# Design review: a minibinder for a Parcubacteria tail protein

The target was a tail protein from a Parcubacteria group bacterium.

Target sequence: MAFVDAESGAILYEKEGEGTIVLAGTVTKGDILGYSAGWKIAIATTGGVVQARCVAGEDGVSGQRIVVYFDRVVMGGRFSGGTAGAALYVAEASGEDGHYIETAPSTSGDATKKIGYMVSASIGVITPLYADDSTVA

Starting minibinder: SSFIRMMKLIIMALRNPGSPREDIKRQANRFSFRLKQAGPEELSEEDRRLLRKVERALKEYVERFGEVSEEEKEEVIRILEEAVRELEERENQ

Structure prediction before any mutation:
């Protein structure tokens, strides 16, 4: 079974680095977020990269202040088909903005920062700031 | 289901006067991607037809963004609300 991020139903078992931010776009709890002219979902795709910074603690729309976690989140509920030990990245495909994926982006210019790792088929540890920002050569 | 939560969030975004146009387009794209990803074990054929109607309404709204009247936006919201209601009823049976 391949890795799936259903982008809904996130359960945040551990949450570190709590803060608040004002959204510039729609997010769902558990989404990986970054800053580019405001806080929004992280984007791996070149031409509009938004590097990962934190995890959304709640759903929200543009203009709302929400809780976020900058340091570390242990997350389940939205993942299936994961491989324990696999690295996590921001997905690079259109329509997958703000999704997690186990496949490192391979398109030149796409964001390729490791943002966490899976600990089981369904639970991941998200660490938005542990690795340096990077893009594919 | 993830689709119910996604549709509820899209309704919130459509009702939010501060939502930029790119935000609605992004949400429509996420919906379409998730719908394509869902296999027959996740969605019945009946539910898939319902969600494809939602997808079409969102795509048309995004294509006409900035030209859509408030009445036309309300119609899109109604389509989403009806779909949420239908899916919630089937999940409670």
């Amino acid at each position: 079974m391949a890795f799936v991020d259903a982008e809904s139903g996130a359960i945040l078992y551990e949450k570190e680095g709590e803060g608040t931010i004002v959204l510039a776009g729609t997010v769902t709890k558990g989404d990986i977020l970054g800053y580019s002219a405001g806080w929004k979902i992280a984007i791996a795709t070149t031409g509009g990269v938004v590097q990962a910074r934190c995890v959304a603690g709640e759903d929200g729309v543009s203009g709302q202040r929400i809780v976020v976690y900058f340091d570390r989140v242990v997350m389940g509920g939205r993942f299936s088909g994961g491989t324990a030990g696999a690295a996590l990245y921001v997905a690079e495909a259109s329509g997958e903005d703000g999704h997690y994926i186990e496949t490192a982006p391979s398109t030149s210019g796409d964001a390729t920062k490791k943002i966490g790792y899976m600990v089981s088929a369904s639970i991941g540890v998200i660490t938005p700031l542990y690795a340096d920002d990077s893009t594919v050569a | 289901s993830s689709f119910i939560r996604m549709m509820k969030l899209i309704i919130m975004a459509l009702r939010n006067p501060g939502s930029p146009r790119e935000d609605i387009k992004r949400q429509a794209n996420r919906f379409s991607f998730r719908l394509k990803q869902a296999g027959p074990e996740e969605l019945s054929e009946e539910d898939r037809r319902l969600l494809r109607k939602v997808e079409r309404a969102l795509k048309e709204y995004v294509e006409r963004f900035g030209e859509v009247s408030e009445e036309e936006k309300e119609e899109v919201i109604r389509i989403l609300e009806e779909a949420v209601r239908e899916l919630e009823e089937r999940e409670n049976q």

All structures and binding outcomes here were computed, and none was checked by experiment.

## 1. R5Q and R26Y

The first step, R5Q with R26Y, was predicted to be strongly deleterious. In the starting binder, R5 on helix 1 formed a salt bridge with target D59, while R26 on helix 2 paired with target D97 and lay against I41. The variant could not be placed reliably, possibly because neither neutral side chain could pair with those acids. The starting design remained the incumbent.

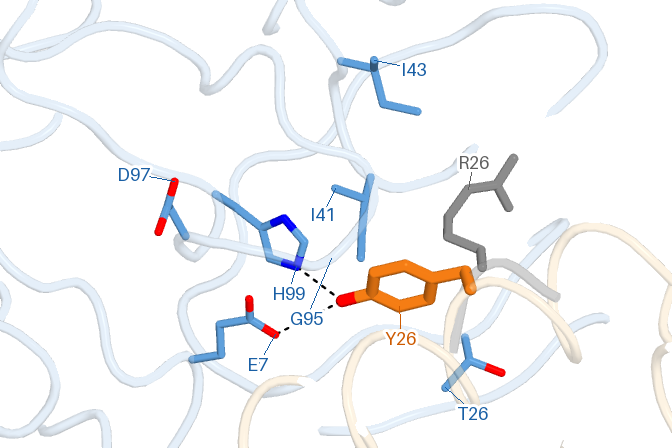
R26Y near target I41 and D97, with the old side chain gray, the new one orange and target residues blue. Each close-up shows one of several predicted models, with close polar atoms joined by dashes; the text follows the consensus of the predictions, so the two can differ.

## 2. N29Y and F33H

N29Y with F33H left predicted binding about the same, and neither was kept. On helix 2, Y29 rested on target G95, which asparagine had only grazed, but H33 lost phenylalanine's packing against target G95, E96 and H99. The gain may have offset the loss.

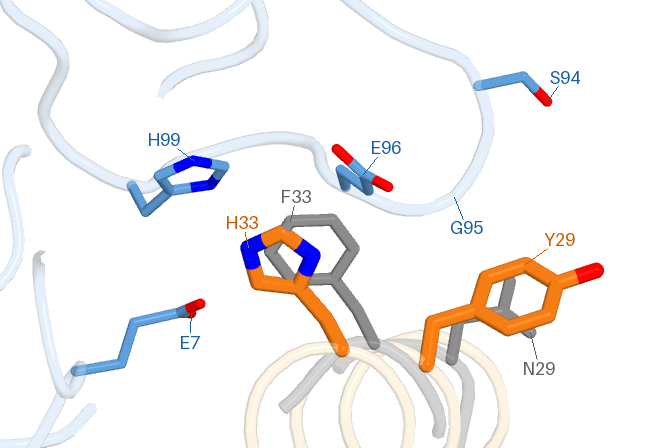
N29Y and F33H beside target E7, G95, E96 and H99.

## 3. R5K and R34Y

With R5K and R34Y, the design was expected to be a far weaker binder and was set aside. Binder R5 had contacted target S8 and D59, and R34 had leaned on target A6. No dependable bound structure emerged, so the effect of the shorter cation could not be separated from that of the bulky ring.

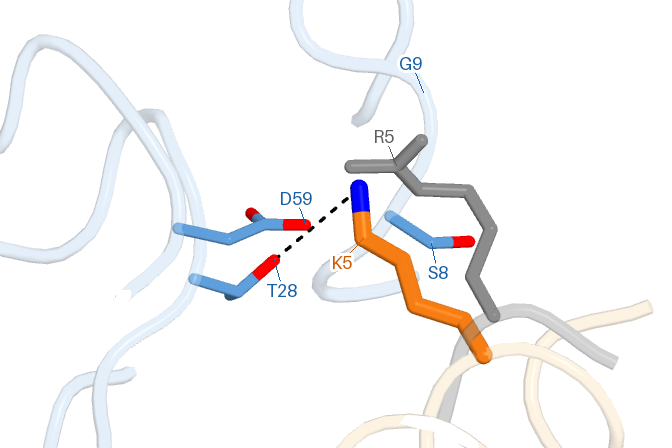
R5K with target S8, T28 and D59.

## 4. L9I and Q37R

The L9I and Q37R variant was predicted to bind worse, so the incumbent stood. The binder shifted: position 9 left target T26 and T28 for F70 and D71, and binder R37 found no stable partner. Binder R5 also lost its salt bridge, and R30 and R34 lost their packing on target E7 and A6, respectively. This wider disruption probably explained the decline.

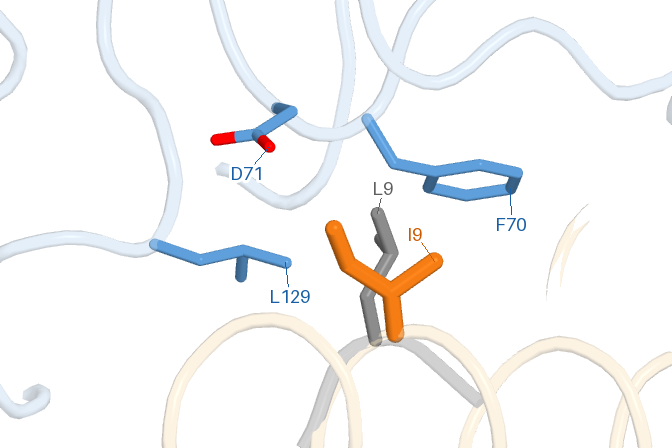
L9I near target F70, D71 and L129, with the old binder superimposed on the new pose.

## 5. R26A and F33V

R26A and F33V together were predicted to be deleterious and were dropped. Alanine could not reach target I41 or D97, and valine kept target G95 and E96 but missed H99. Binder L9 also traded target T26 for D59. Helix 2 appeared to need longer side chains at one or both positions.

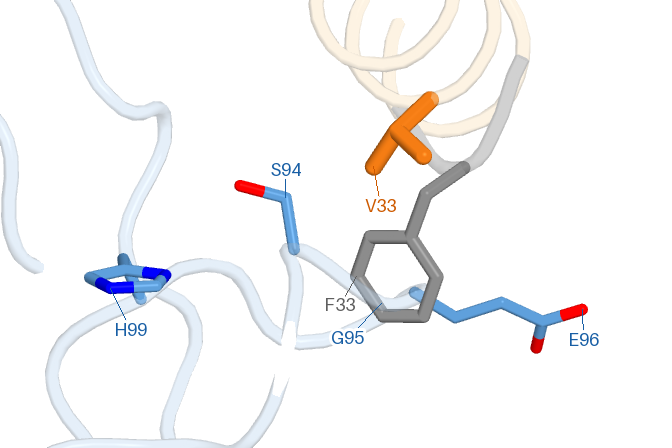
F33V facing target G95, E96 and H99.

## 6. M7L and P17K

M7L and P17K were predicted to be beneficial as a pair, giving a new incumbent. Neither position, in helix 1 and the following loop, held a stable target contact before or after. Elsewhere, binder M12 settled against target V61 and binder A13 against target T26, whose backbone gained a hydrogen bond from binder Q27. The benefit was presumably indirect, through a small adjustment in how the helices sat.

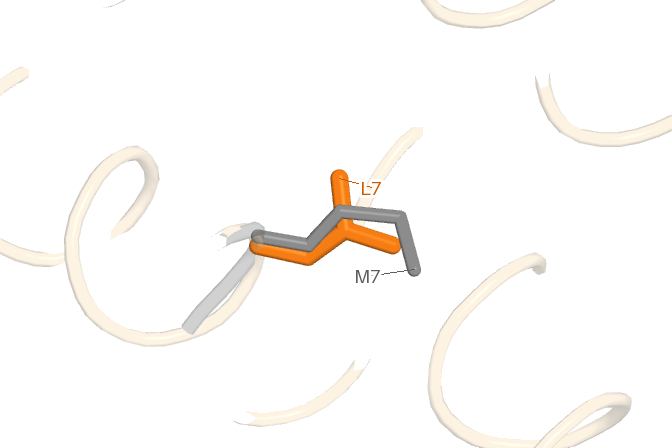
M7L, with no target residue near enough to draw.

## 7. R5S and L9I

Combining R5S with L9I was predicted to be neutral, and the incumbent stayed. Binder S5 gave up the salt bridge to target D59 and only brushed S8, while binder I9 lay against target T26 and D59 in place of T26 and T28. The salt bridge thus seemed dispensable here, and isoleucine did not always move away as it had in step 4.

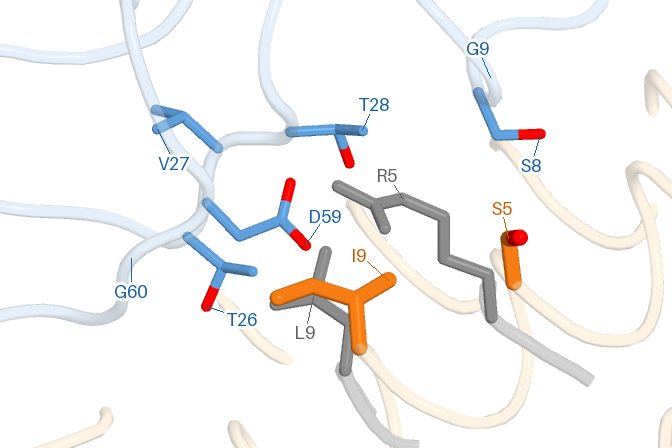
R5S and L9I among target S8, T26, T28 and D59.

## 8. R5H and M12Q

R5H with M12Q gave a design expected to be a stronger binder, and both were carried forward. Binder H5 exchanged the salt bridge for hydrogen bonds to target S8 and D59, and also packed against S8. Binder Q12 covered target V61 as methionine had. Histidine's compact ring can both donate and accept hydrogen bonds, which plausibly suited this polar patch, though neither replacement was tested alone.

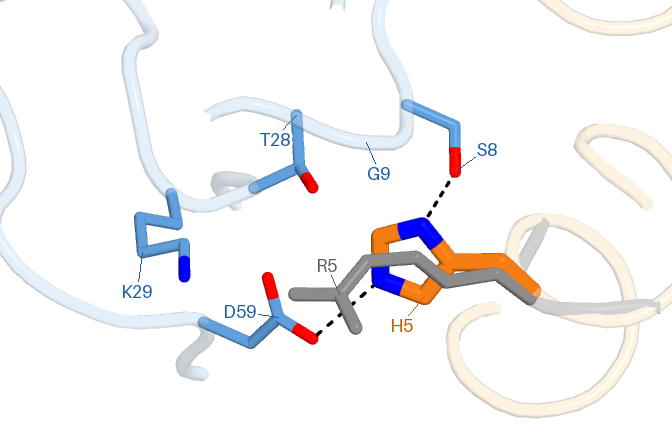
R5H beside target S8, T28 and D59.

## 9. H5S and K36R

After H5S and K36R, the design was predicted to bind far worse and was discarded. Serine kept none of histidine's contacts with target S8 and D59, and binder F33 slipped off target G95. Position 36 on helix 2 had no lasting target contact as either residue. Losing histidine was the likelier cause, although K36R could have contributed indirectly.

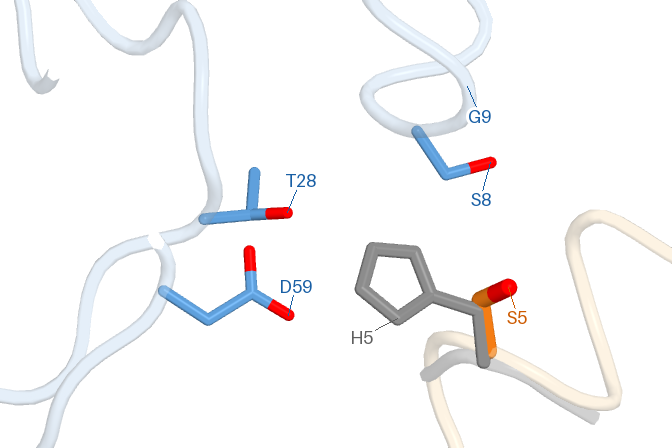
H5S with target S8, G9, T28 and D59.

## 10. Q12L and A13L

Q12L with A13L was predicted to be highly deleterious, leaving the incumbent in place. On helix 1, Q12 had rested on target V61, and A13 had lightly touched target T26 and V61. The variant had no trustworthy binding mode. Two branched side chains may have crowded this spot, particularly where only a methyl group had sat.

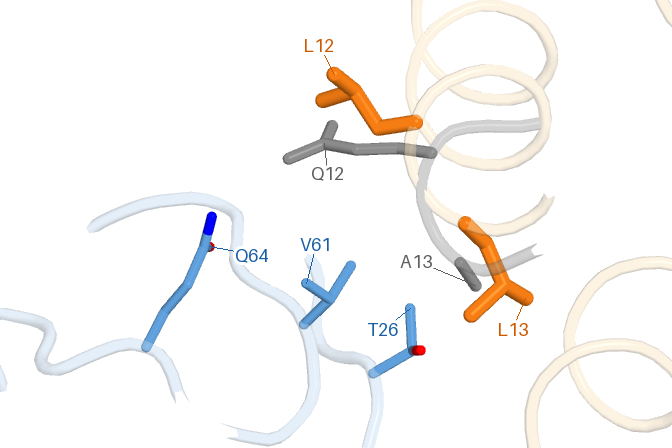
Q12L and A13L near target T26, V61 and Q64.

## 11. R26P and R30K

A much weaker binder was expected from R26P and R30K, and neither was retained. Binder K30 preserved the salt bridges to target E7 and D31 and the hydrogen bond to the D97 backbone, though not the packing on E7. Binder P26 scarcely reached target I41, and binder D23 lost its packing on target T26. Proline lacks a backbone amide hydrogen and may have distorted helix 2, so the step said little about lysine alone.

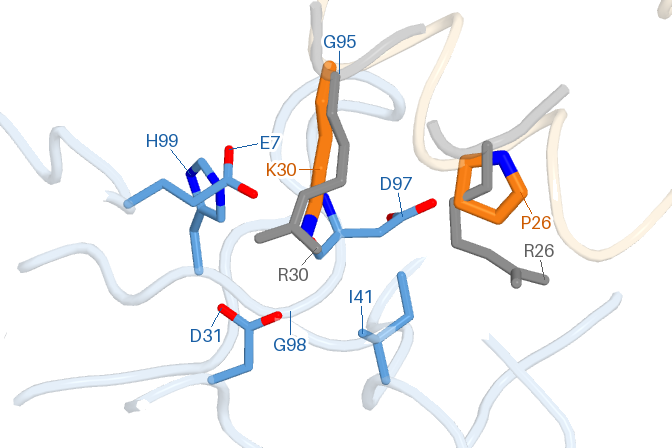
R26P and R30K among target E7, D31, I41 and D97.

## 12. N16A and F33T

The design carrying N16A and F33T was predicted to bind much worse and went no further. In the binder's loop, A16 still met target V61 but could not hydrogen bond to the S62 backbone. Binder T33 only skimmed target G95 and E96, and binder H5 lost its hydrogen bond to target S8. As in step 5, a small branched residue seemed a poor substitute for the broad phenyl ring.

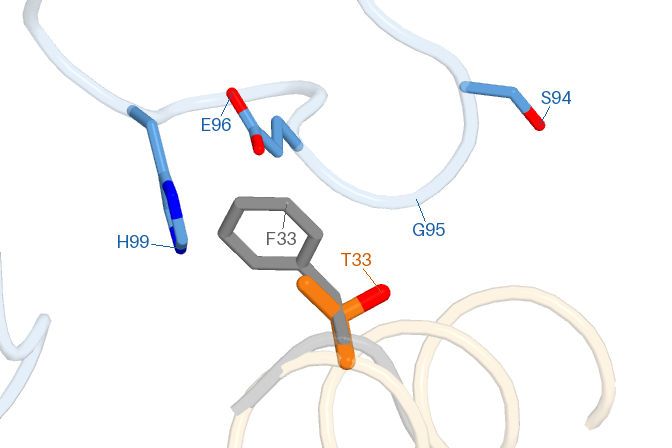
F33T opposite target G95, E96 and H99.

## 13. R26N and Q37R

R26N plus Q37R was predicted to be deleterious, and the incumbent held. Binder N26 lost contact with target I41, while binder R37 gained packing on target E96 and D97 and a hydrogen bond to the E96 backbone. These additions apparently did not make up for the shorter side chain. By now binder R26 had no salt bridge to target D97, suggesting that its reach mattered apart from its charge.

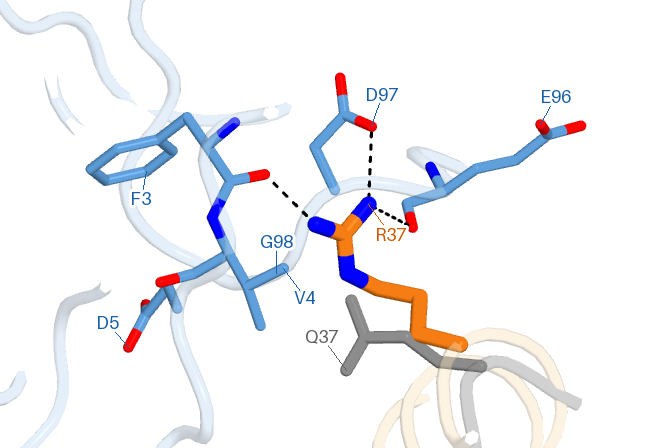
Q37R with target V4, D5, E96 and D97.

## 14. N16D and D23Y

Predicted binding was far worse with N16D and D23Y, so both were rejected. Binder N16 had hydrogen bonded to the target S62 backbone, and binder D23 to both the backbone and side chain of target T26. No convincing complex was found. Aspartate lacks asparagine's donor group, and tyrosine was probably too large for the close fit at target G25 and T26, so either could have been responsible.

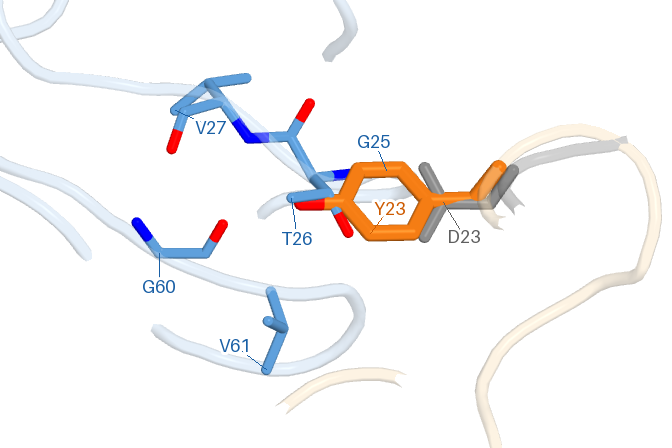
D23Y near target G25, T26 and V61, with the variant overlaid on the earlier design's pose.

## 15. P20S and K53R

With P20S and K53R, the design was predicted to bind better and became the incumbent. In the binder's loop, P20 had just grazed target S62, and serine made no persistent contact. Position 53 on helix 3 made none before or after. The contacts did not explain the gain.

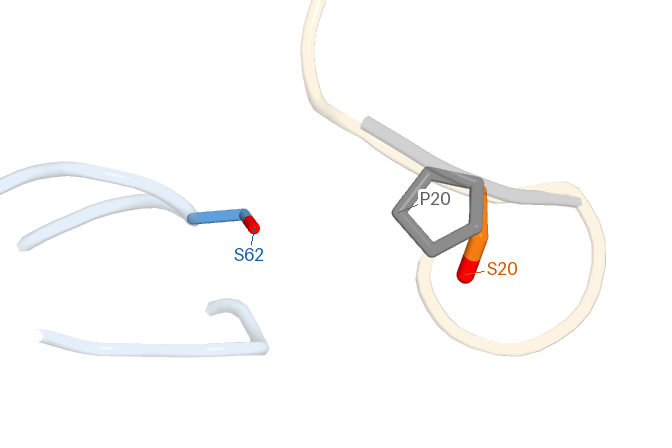
P20S with target S62.

## 16. L9K and R34E

L9K and R34E were predicted to be severely deleterious together and were not adopted. Binder L9 had packed against target T26 and T28, and binder R34 against target A6, but the variant's placement was uncertain. Lysine may have put a charge into a snug nonpolar contact, while glutamate may have been repelled by target D5 and E7.

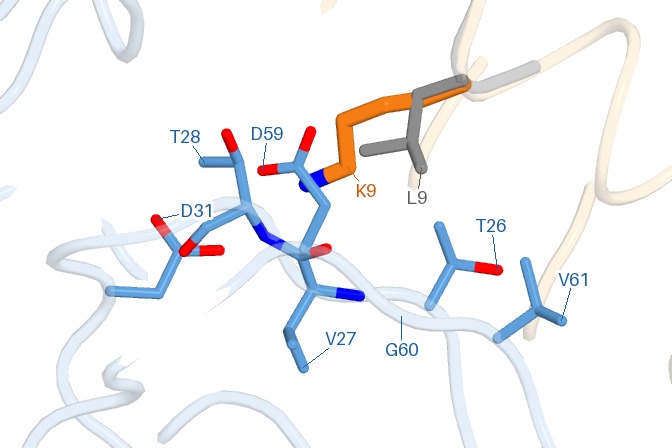
L9K near target T26, T28 and D59, with the variant overlaid on the earlier design's pose.

## 17. H5S and A28K

H5S with A28K was expected to yield a weaker binder, and the incumbent was kept. Binder H5 had hydrogen bonded to target S8, T28 and D59, whereas serine made only glancing contact with S8. Position 28 on helix 2 had no steady partner on the target either way. Together with step 9, this pointed to the value of histidine's hydrogen bonds.

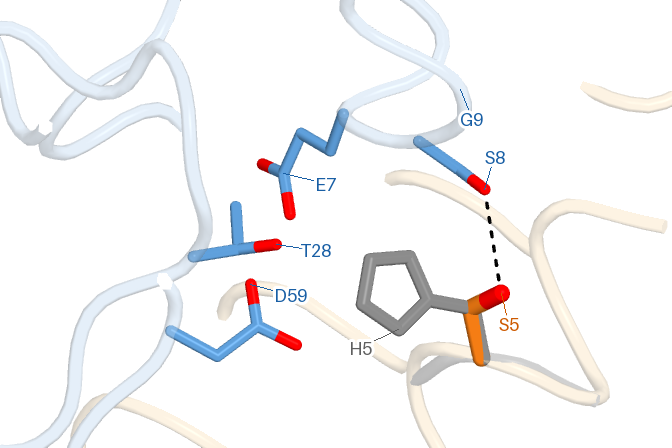
H5S beside target S8, T28 and D59.

## The final design

The best design came from step 15 and carried R5H, M7L, M12Q, P17K, P20S and K53R. It was predicted to bind far better than the start, with a confidently modelled interface.

Final sequence: SSFIHMLKLIIQALRNKGSSREDIKRQANRFSFRLKQAGPEELSEEDRRLLRRVERALKEYVERFGEVSEEEKEEVIRILEEAVRELEERENQ

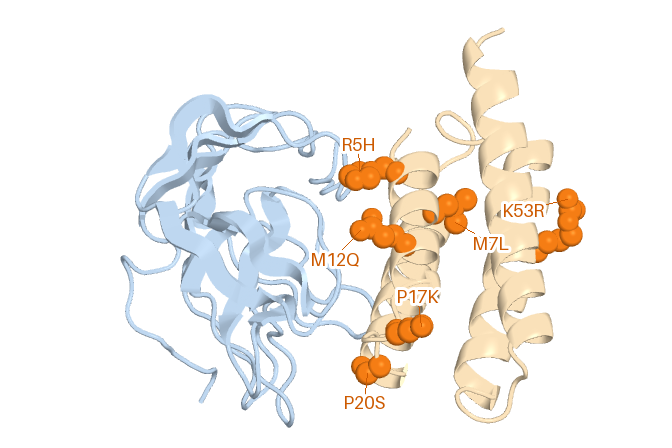
The final complex, with the target pale blue, the binder pale orange and side chains that differ from the start as orange spheres.

## What this target wanted from a binder

Along helix 1 and its loop, the predictions favored histidine at position 5 for hydrogen bonds to target S8, T28 and D59, and leucine at 9 against target T26 and T28. They also favored Q12 over target V61, a small A13 beside target T26, and the N16 amide at the target S62 backbone.

On helix 2, they favored D23 and Q27 for hydrogen bonds to target T26, a long R26 against target I41, a cation at 30 for target E7 and D31, and a phenyl ring at 33 over target E96 and H99. Binder R34 and Q37 added packing on target A6 and V4. Positions with little or no target contact were also worth varying.

Because replacements came in pairs, individual cautions remained inferences. The predictions argued against trading H5 for serine, shrinking 26 or 33, adding bulk at 13 or 23, removing the amide at 16, and placing a charge at 9, an acid at 34 or a proline within helix 2.